Target: fibrillarin-like rRNA/tRNA 2'-O-methyltransferase, from Archaea; the sequence may be one domain of it.

Target sequence: MKVYLKDGQIATKNLTPGISVYGEELIQEKEEYRIWNPRRSKLAAALLNGLENLDISEDAKVLYLGASTGTTVSHISDIVTDGRIYAVEFSPTTAKKLVMLARQRTNIAPILGVATKPKN

Starting binder, an 84-residue minibinder: NLFLLDPGKFKVILPGEKIFPIKNEKEARKLVKKYIELKVKKKGIEASEEEIEKMTDELMEKLKKHMKDFFGGGDDSFFYYYNQ

The predicted pose of the binder on its target:
């Protein structure tokens, strides 16, 4: 499993060494790790609170609906090193950060939504 | 069926970051529809079931186009059919 525990905090192995995504702490050991902030990610909070297994394999193919600025997506990207993440975001403001993330992490494919239009 | 989904490999993640395995397009569509419902509710928009279905169909069409490389093609699988 590609989720690690570092000083009571969960972490993932940095797919892009030397580069943080959202200002998170980087820990250099044999490998570089990114601290997965539970205040920025509900999945991180769930993992800390007793979810023992993230059921996502290294080669998984993930449709991420509502990727926002890509905080959690970036940690999933560290895990699915041989897979792909299709990250959907409709908001242009938040999608900008997602697009910049995808430029550095080739396993992320952003899908920028069109506005859903009940009035049309 | 425009794309093949392997239930052991394919996951959908919804707002709230819950993870769902899926095994076919119909299961994926159910989760995409749920995503649309959550977005409409969050924005405070009143939408009929018919409007929700239309928005779901539109997003599914976009996803199938962008997921061509994932499954080797969507409805317009021109790359696979043309260059065999």

Everything below, structures and binding outcomes alike, was computed from predicted interfaces; none of it has been measured.

### Mutant 1: I19V + Y82I

The starting design was the first working design. Its I19, in strand 2, lay against the target's L43 and I56. Y82, in helix 3, had no steady contact with the target.

Predicted affinity was far lower, so the starting design was kept. V19 made only light contact with the target's L54 and I56, and the binder shifted, costing K9 its contacts with the target's A60 and K61. Valine's smaller side chain may have held less well, but the two mutations were not separated.

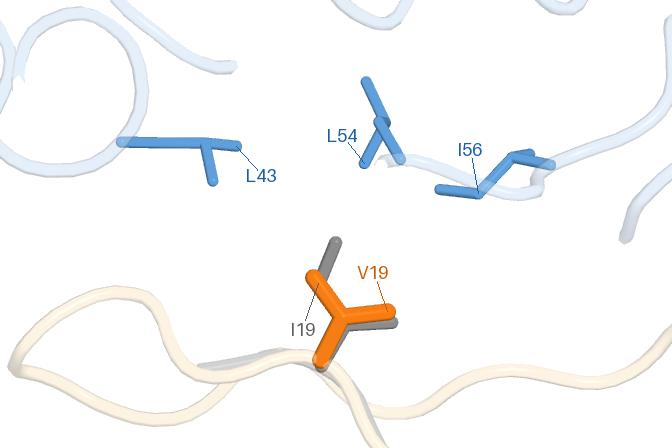
Close-up of I19V, with the old side chain in gray, the new one in orange and the target's L43, L54 and I56 in blue. Each close-up shows one of several predicted models, with close polar atoms joined by dashes; only those that persist from model to model count as bonds in the text.

### Mutant 2: E17Q + A47K + F70I

E17, in strand 2, hydrogen-bonded to the target's S41, Y64 and T72, and its side chain also bonded to the backbone of K42 and L43. F70, in a loop, touched the target's K61 and Y86. A47, in another loop, touched nothing steadily.

The prediction fell a long way, and the working design stood. The pose moved, Q17 lost every steady contact, and I70 kept only the target's K61. The lost polar bonds may have contributed, though three mutations came together and no single one can be blamed.

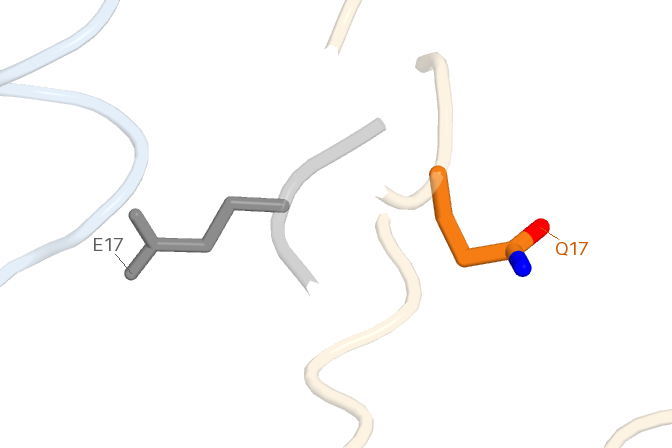
Close-up of E17Q, with the old binder laid onto the new pose and no target residue close enough to be drawn.

### Mutant 3: K11F + I13V + I19V

K11, in strand 1, formed a salt bridge with the target's D55, while its backbone paired with that of K61 and L63. I13, on the same strand, touched the target's V62 and Y64 and paired through its backbone with L63 and L65. I19 lay against L43 and I56.

Predicted affinity was higher, and this mutant became the working design. F11 gave up the salt bridge but covered the target's I56, A60 and V62. V13 kept Y64, V19 met L43 and L54, and both strand 1 residues kept their backbone bonds. The gain may reflect phenylalanine's larger hydrophobic surface, but the three mutations were not tested apart.

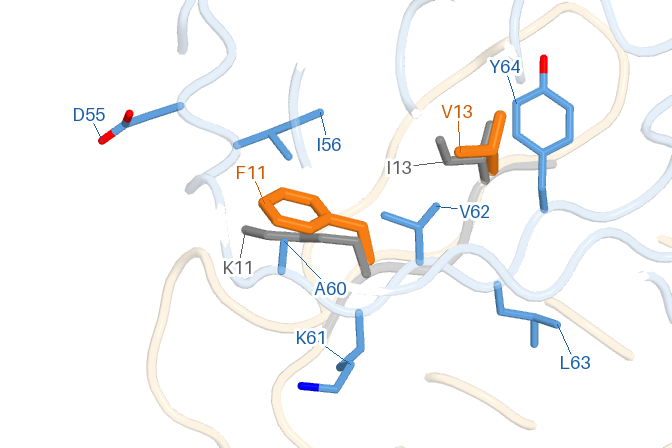
Close-up of K11F and I13V, with the target's D55, I56, A60, K61, V62, L63 and Y64.

### Mutant 4: Y35L + E58L

Y35, in helix 1, rested against the target's L65, G66 and F90. E58, in helix 2, made slight contact with the target's A115.

This mutant had far lower predicted affinity and was not carried forward. L35 still reached L65 and F90 but lost G66, and L58 had no steady contact. Leucine lacks tyrosine's ring and hydroxyl, so it may have filled the site less well; a share of the loss could belong to E58L.

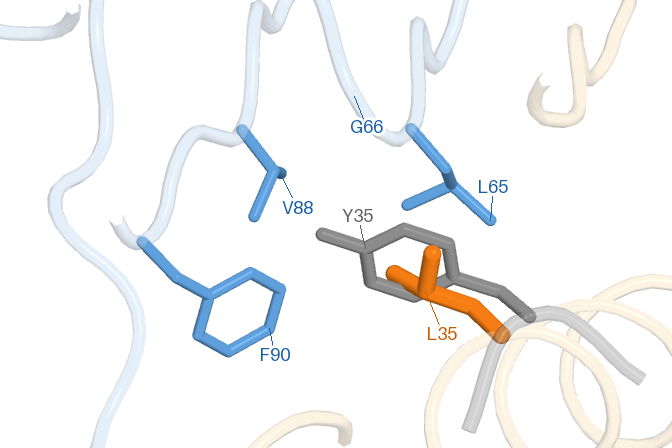
Close-up of Y35L, with the target's L65, G66, V88 and F90.

### Mutant 5: K9E + K62A

K9, in a loop, made a salt bridge with the target's D59 and a backbone pair with K61. K62, in helix 2, touched the target's I111, and its side chain bonded to the backbone of L112 and G113.

Predicted affinity was about the same, and the working design was kept. E9 bonded to the target's S57 and kept the backbone pair, while A62 only grazed I111 and V114. The pose shifted, and the binder's D6 gained a salt bridge with the target's K61. That new charge pair may have offset the losses.

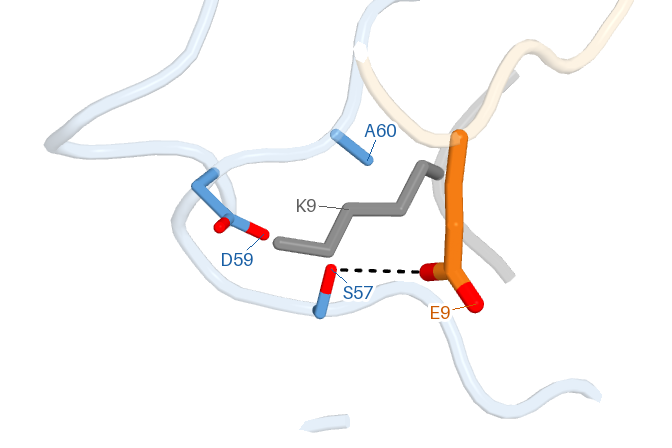
Close-up of K9E, with the target's S57, D59 and A60.

### Mutant 6: V12E + V13K

These neighbors sat in the middle of strand 1. V12 lay on the target's L63 and L65. V13 touched Y64 and paired through its backbone with L63 and L65.

Predicted affinity dropped sharply, and the model could not place the binder reliably, so there were no new contacts to compare. The working design did not change. Charged side chains are costly to bury against hydrophobic residues such as L63 and L65, which may be why the strand no longer docked.

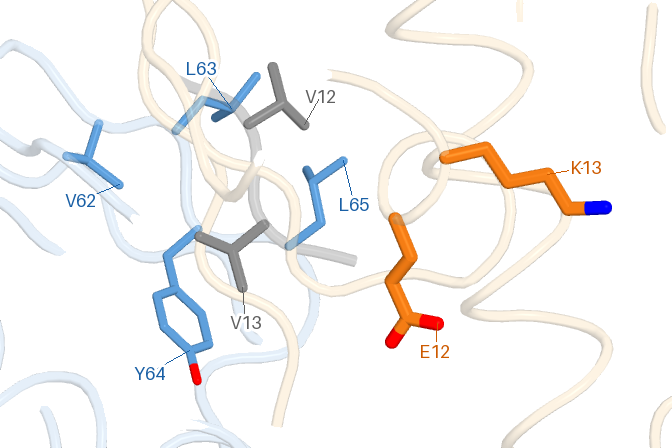
Close-up of V12E and V13K, laid onto the earlier design's pose, with the target's V62, L63, Y64 and L65.

### Mutant 7: V13D + I45V

V13 again faced the target's Y64, with its backbone paired to L63 and L65. I45, in a loop, had no steady contact in the working design.

Far lower predicted affinity was the result, again without a dependable pose, and the mutant was dropped. The likelier culprit was aspartate, which put a negative charge where a small hydrophobic side chain had been, although I45V was not ruled out.

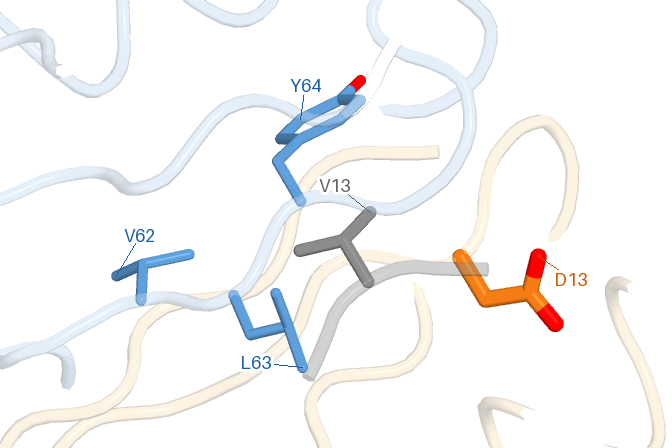
Close-up of V13D, laid onto the earlier design's pose, with the target's V62, L63 and Y64.

### Mutant 8: F3S + K9E

F3, in the N-terminal loop, had no steady contact. K9 still held its salt bridge with the target's D59 and its backbone pair with K61.

The prediction hardly moved, so the working design remained. E9 kept the backbone pair but lost D59, S3 touched nothing steadily, and the binder's G8 lost its backbone bond to the target's S57. The K9 salt bridge may add little here, perhaps because the backbone pair does not depend on the side chain.

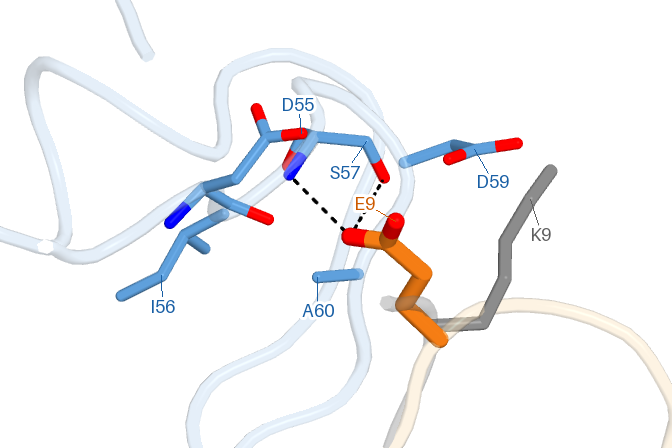
Close-up of K9E, with the target's D55, I56, S57, D59 and A60.

### Mutant 9: E17D + K43H

E17 bonded to the target's S41 and T72 and, through its side chain, to the backbone of K42 and L43. The binder's own K43, in helix 1, had no steady contact.

Predicted affinity was essentially unchanged, and the mutant was not adopted. D17 kept its bonds to the backbone of K42 and L43 and to T72, gained one to Y64, and lost S41. Aspartate is shorter but carries the same charge, which may explain why so much of the network survived.

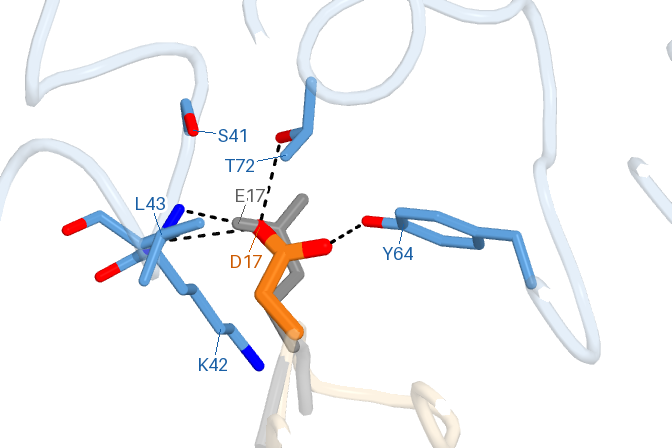
Close-up of E17D, with the target's S41, K42, L43, Y64 and T72.

### Mutant 10: L14N + L31A + K43S

L14, in strand 1, and L31, in helix 1, each made slight contact with the target's L65. K43 touched nothing steadily.

Predicted affinity was far lower, leaving the working design in place. N14 and A31 still made light contact with L65, so the contacts at the mutated positions do not explain the drop. The pose did shift: the binder's M67 lost the target's L63 and I111, and D69 lost K61.

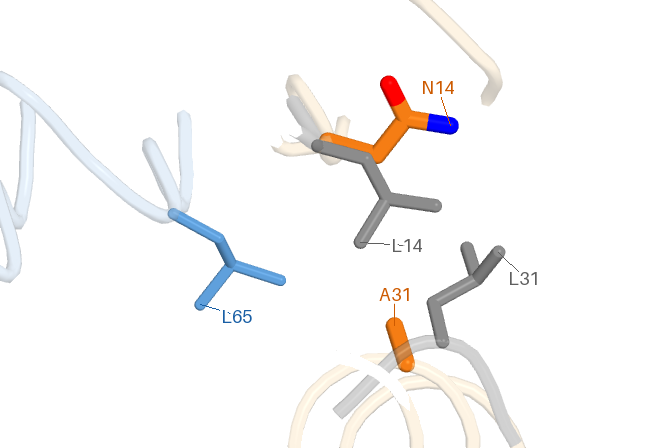
Close-up of L14N and L31A, with the target's L65.

### Mutant 11: V12Y + E58M + H66F

V12 lay on the target's L63 and L65. In helix 2, E58 lightly touched A115 and H66 rested on I111.

The prediction was much poorer, with no pose that could be trusted, and the mutant was set aside. Tyrosine is far bulkier than valine and may not have fitted between strand 1 and the target. The other two mutations could also have played a part.

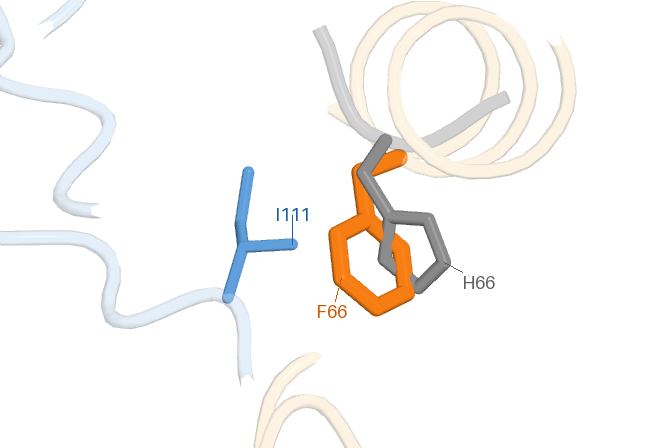
Close-up of H66F, with the target's I111.

### Mutant 12: L31I + Y35E + D69E

Y35 touched the target's L65, G66 and F90. D69, in a loop, contacted K61 and Y86 and hydrogen-bonded to Y86. L31 made slight contact with L65.

This mutant's predicted affinity was far lower, and the working design was retained. E35 kept only L65, E69 lost its steady contacts, and I31 still grazed L65. The pose also shifted. Glutamate brings a charge and no ring to a largely hydrophobic site, a plausible cause, but the loss at D69 came with it.

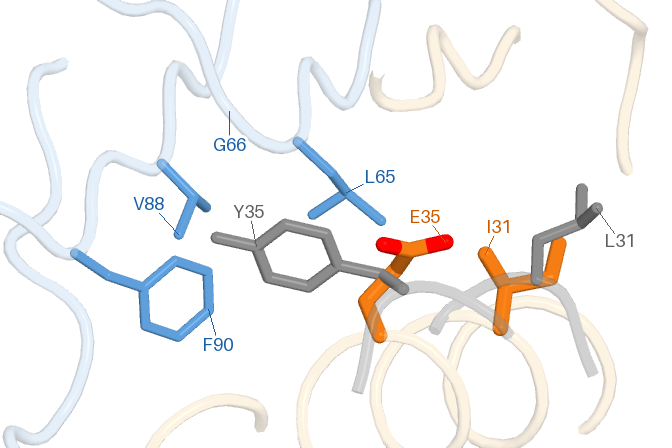
Close-up of Y35E and L31I, with the target's L65, G66, V88 and F90.

### Mutant 13: V13L + L59V + K62Y

V13 touched the target's Y64 and made its two backbone pairs. In helix 2, L59 lay on the target's V114, while K62 touched I111 and bonded to the backbone of L112 and G113.

Predicted affinity was again far lower, and nothing was carried forward. Yet L13 kept its bonds and added the target's I76, V59 moved to F90, and Y62 touched I111, G113 and V114 while still bonding to the backbone of L112. The pose shifted, but these contacts do not readily explain the size of the drop.

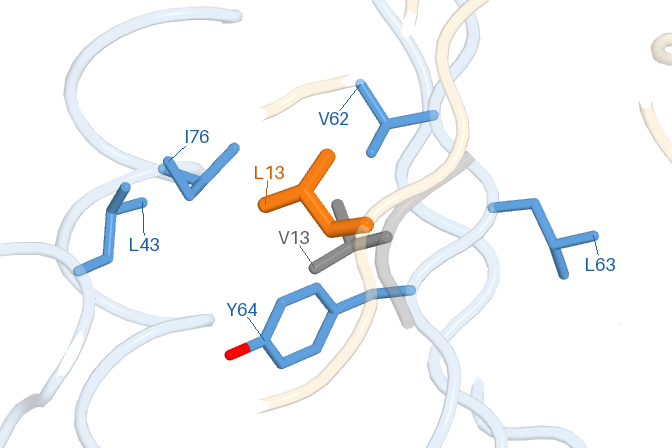
Close-up of V13L, with the target's L43, V62, L63, Y64 and I76.

### Mutant 14: V13K + P15M + Y35M

V13 faced the target's Y64, P15 lightly touched L65 from a loop, and Y35 covered L65, G66 and F90.

The outcome was a far lower predicted affinity and no reliable pose, so the working design stayed. Lysine's charge in strand 1 and the loss of tyrosine's ring in helix 1 may both have hurt; the mutant cannot tell them apart.

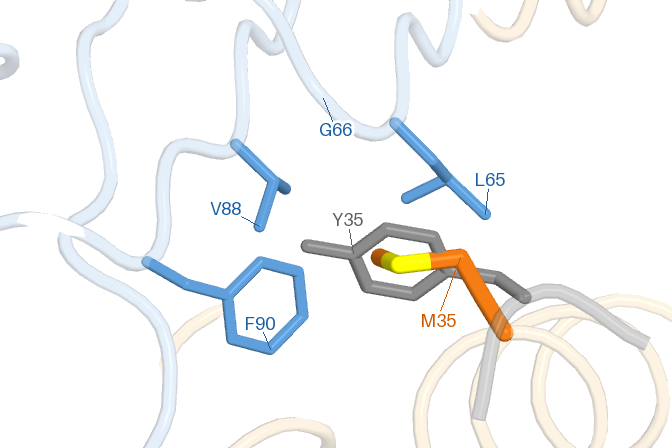
Close-up of Y35M, with the target's L65, G66, V88 and F90.

### Mutant 15: F78V + F79E

Both phenylalanines sat in helix 3 and had no steady contact with the target.

Predicted affinity was higher, and this mutant became the new working design. V78 and E79 did not touch the target either. The one gain was the binder's P7 meeting the target's D55, too little to explain the result. Any benefit was probably indirect.

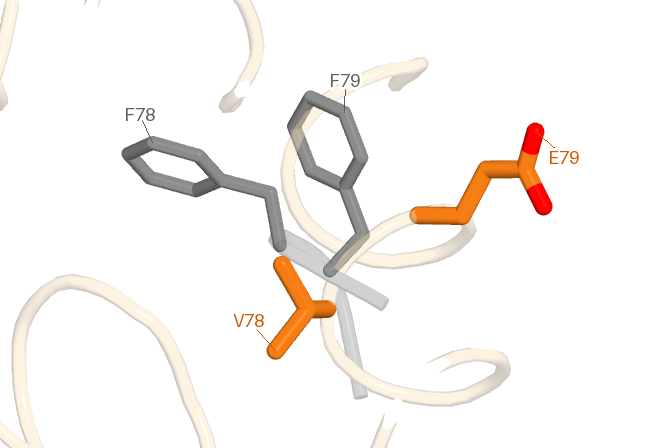
Close-up of F78V and F79E, with no target residue close enough to be drawn.

### Mutant 16: V12Y + Y35H + L59F

V12 lay on the target's L63 and L65, Y35 on L65, G66 and F90, and L59 on F90.

Predicted affinity was far lower, without a pose to rely on, and the working design was unchanged. All three positions faced hydrophobic target residues, so changes of size and polarity there may have disrupted the fit together.

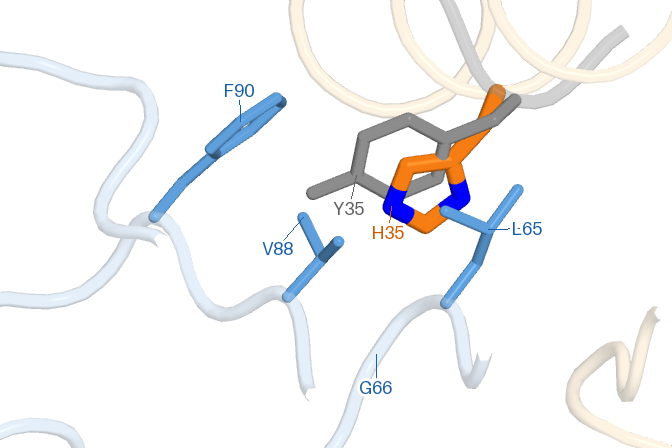
Close-up of Y35H, with the target's L65, G66, V88 and F90.

### Mutant 17: L14F + S77P

L14 lightly touched the target's L65. S77, in helix 3, had no steady contact.

Predicted affinity was lower, though not drastically, and the mutant was not kept. F14 made firmer contact with L65, but the binder's M67 lost L63 and I111, and P7 lost D55. The larger phenylalanine may have pushed neighboring contacts out of place, or S77P may have contributed.

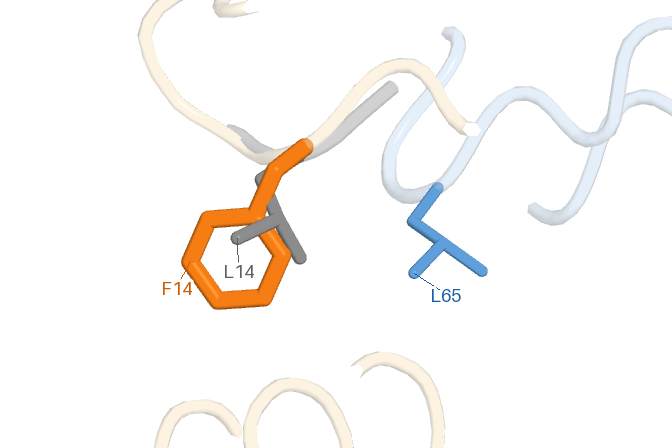
Close-up of L14F, with the target's L65.

### Mutant 18: F3P + D6K + E17G

F3 and D6, both in the N-terminal loop, lightly touched the target's N53 and D55. E17 held its bonds to S41, T72 and the backbone of K42 and L43.

Predicted affinity was about the same, so the working design was kept. G17, with no side chain to bond, only brushed L43 and Y64; P3 and K6 had no steady contact. The E17 network may therefore matter less than its many bonds suggest, unless another mutation compensated.

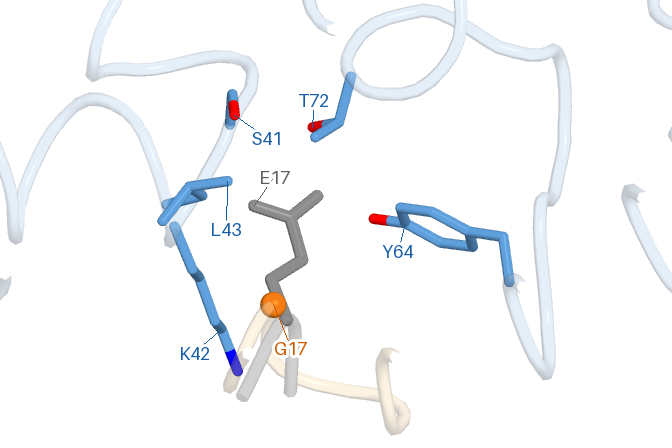
Close-up of E17G, with the target's S41, K42, L43, Y64 and T72.

### Mutant 19: L4I + L63A + D69H

The binder's L63, in helix 2, lay on the target's own L63 and on I111. D69 touched K61 and Y86 and bonded to Y86. L4 lightly touched N53.

Predicted affinity was lower, and the working design stood. A63 kept the target's L63 but lost I111, while H69 and I4 had no steady contact. Alanine's small side chain may have left helix 2 less well anchored, with the loss at D69 a second candidate.

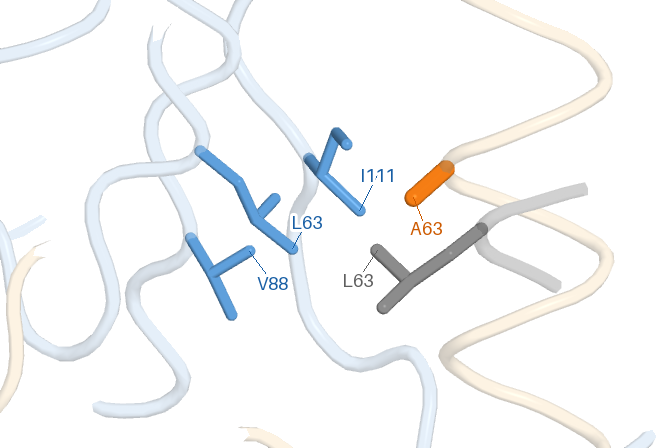
Close-up of L63A, with the target's L63, V88 and I111.

### The final design

The best design was mutant 15, which carried K11F + I13V + I19V + F78V + F79E. Its predicted affinity was higher than the starting design's.

Final binder sequence: NLFLLDPGKFFVVLPGEKVFPIKNEKEARKLVKKYIELKVKKKGIEASEEEIEKMTDELMEKLKKHMKDFFGGGDDSVEYYYNQ

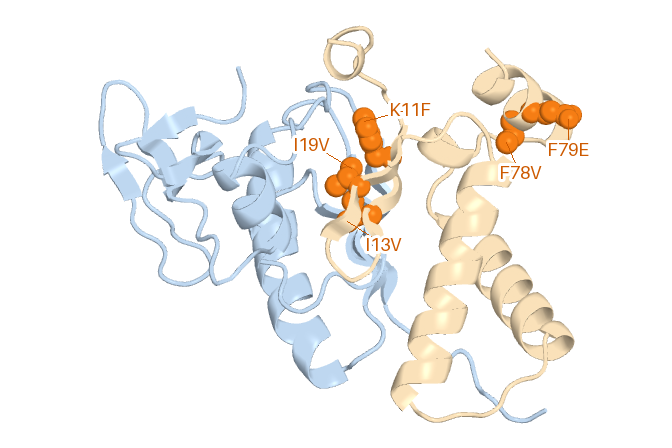
The whole final complex, with the target in pale blue, the binder in pale orange and the side chains that differ from the start as orange spheres.

### What this target wants from a binder

The predictions favor a hydrophobic strand 1 laid along the target's K61 to L65, with its backbone paired to the target's. Position 11 suited phenylalanine, over I56, A60 and V62. Positions 12 and 13 suited valine: every mutant with a charge at either, or tyrosine at 12, did far worse, always alongside other mutations.

Helix 1 should keep Y35 against L65, G66 and F90. Leucine, glutamate, methionine and histidine all appeared in much poorer mutants, so neither greasiness nor a ring alone seemed enough, though none was tested by itself. In helix 2, L59 and L63 are best left as leucines facing F90, L63 and I111, and D69 is best kept near K61 and Y86. The evidence for these three is weaker, because each changed only in company.

Some contacts counted for less than they appeared to. Position 9 accepted glutamate twice, and position 17 accepted aspartate and, in one combination, glycine. Position 19 is unsettled, since valine appeared in both a poorer and a better mutant.

The things to avoid are charge in the middle of strand 1, bulk at position 12 and replacements for Y35. Residues away from the target also deserve attention: the helix 3 pair F78V + F79E improved the prediction without touching it.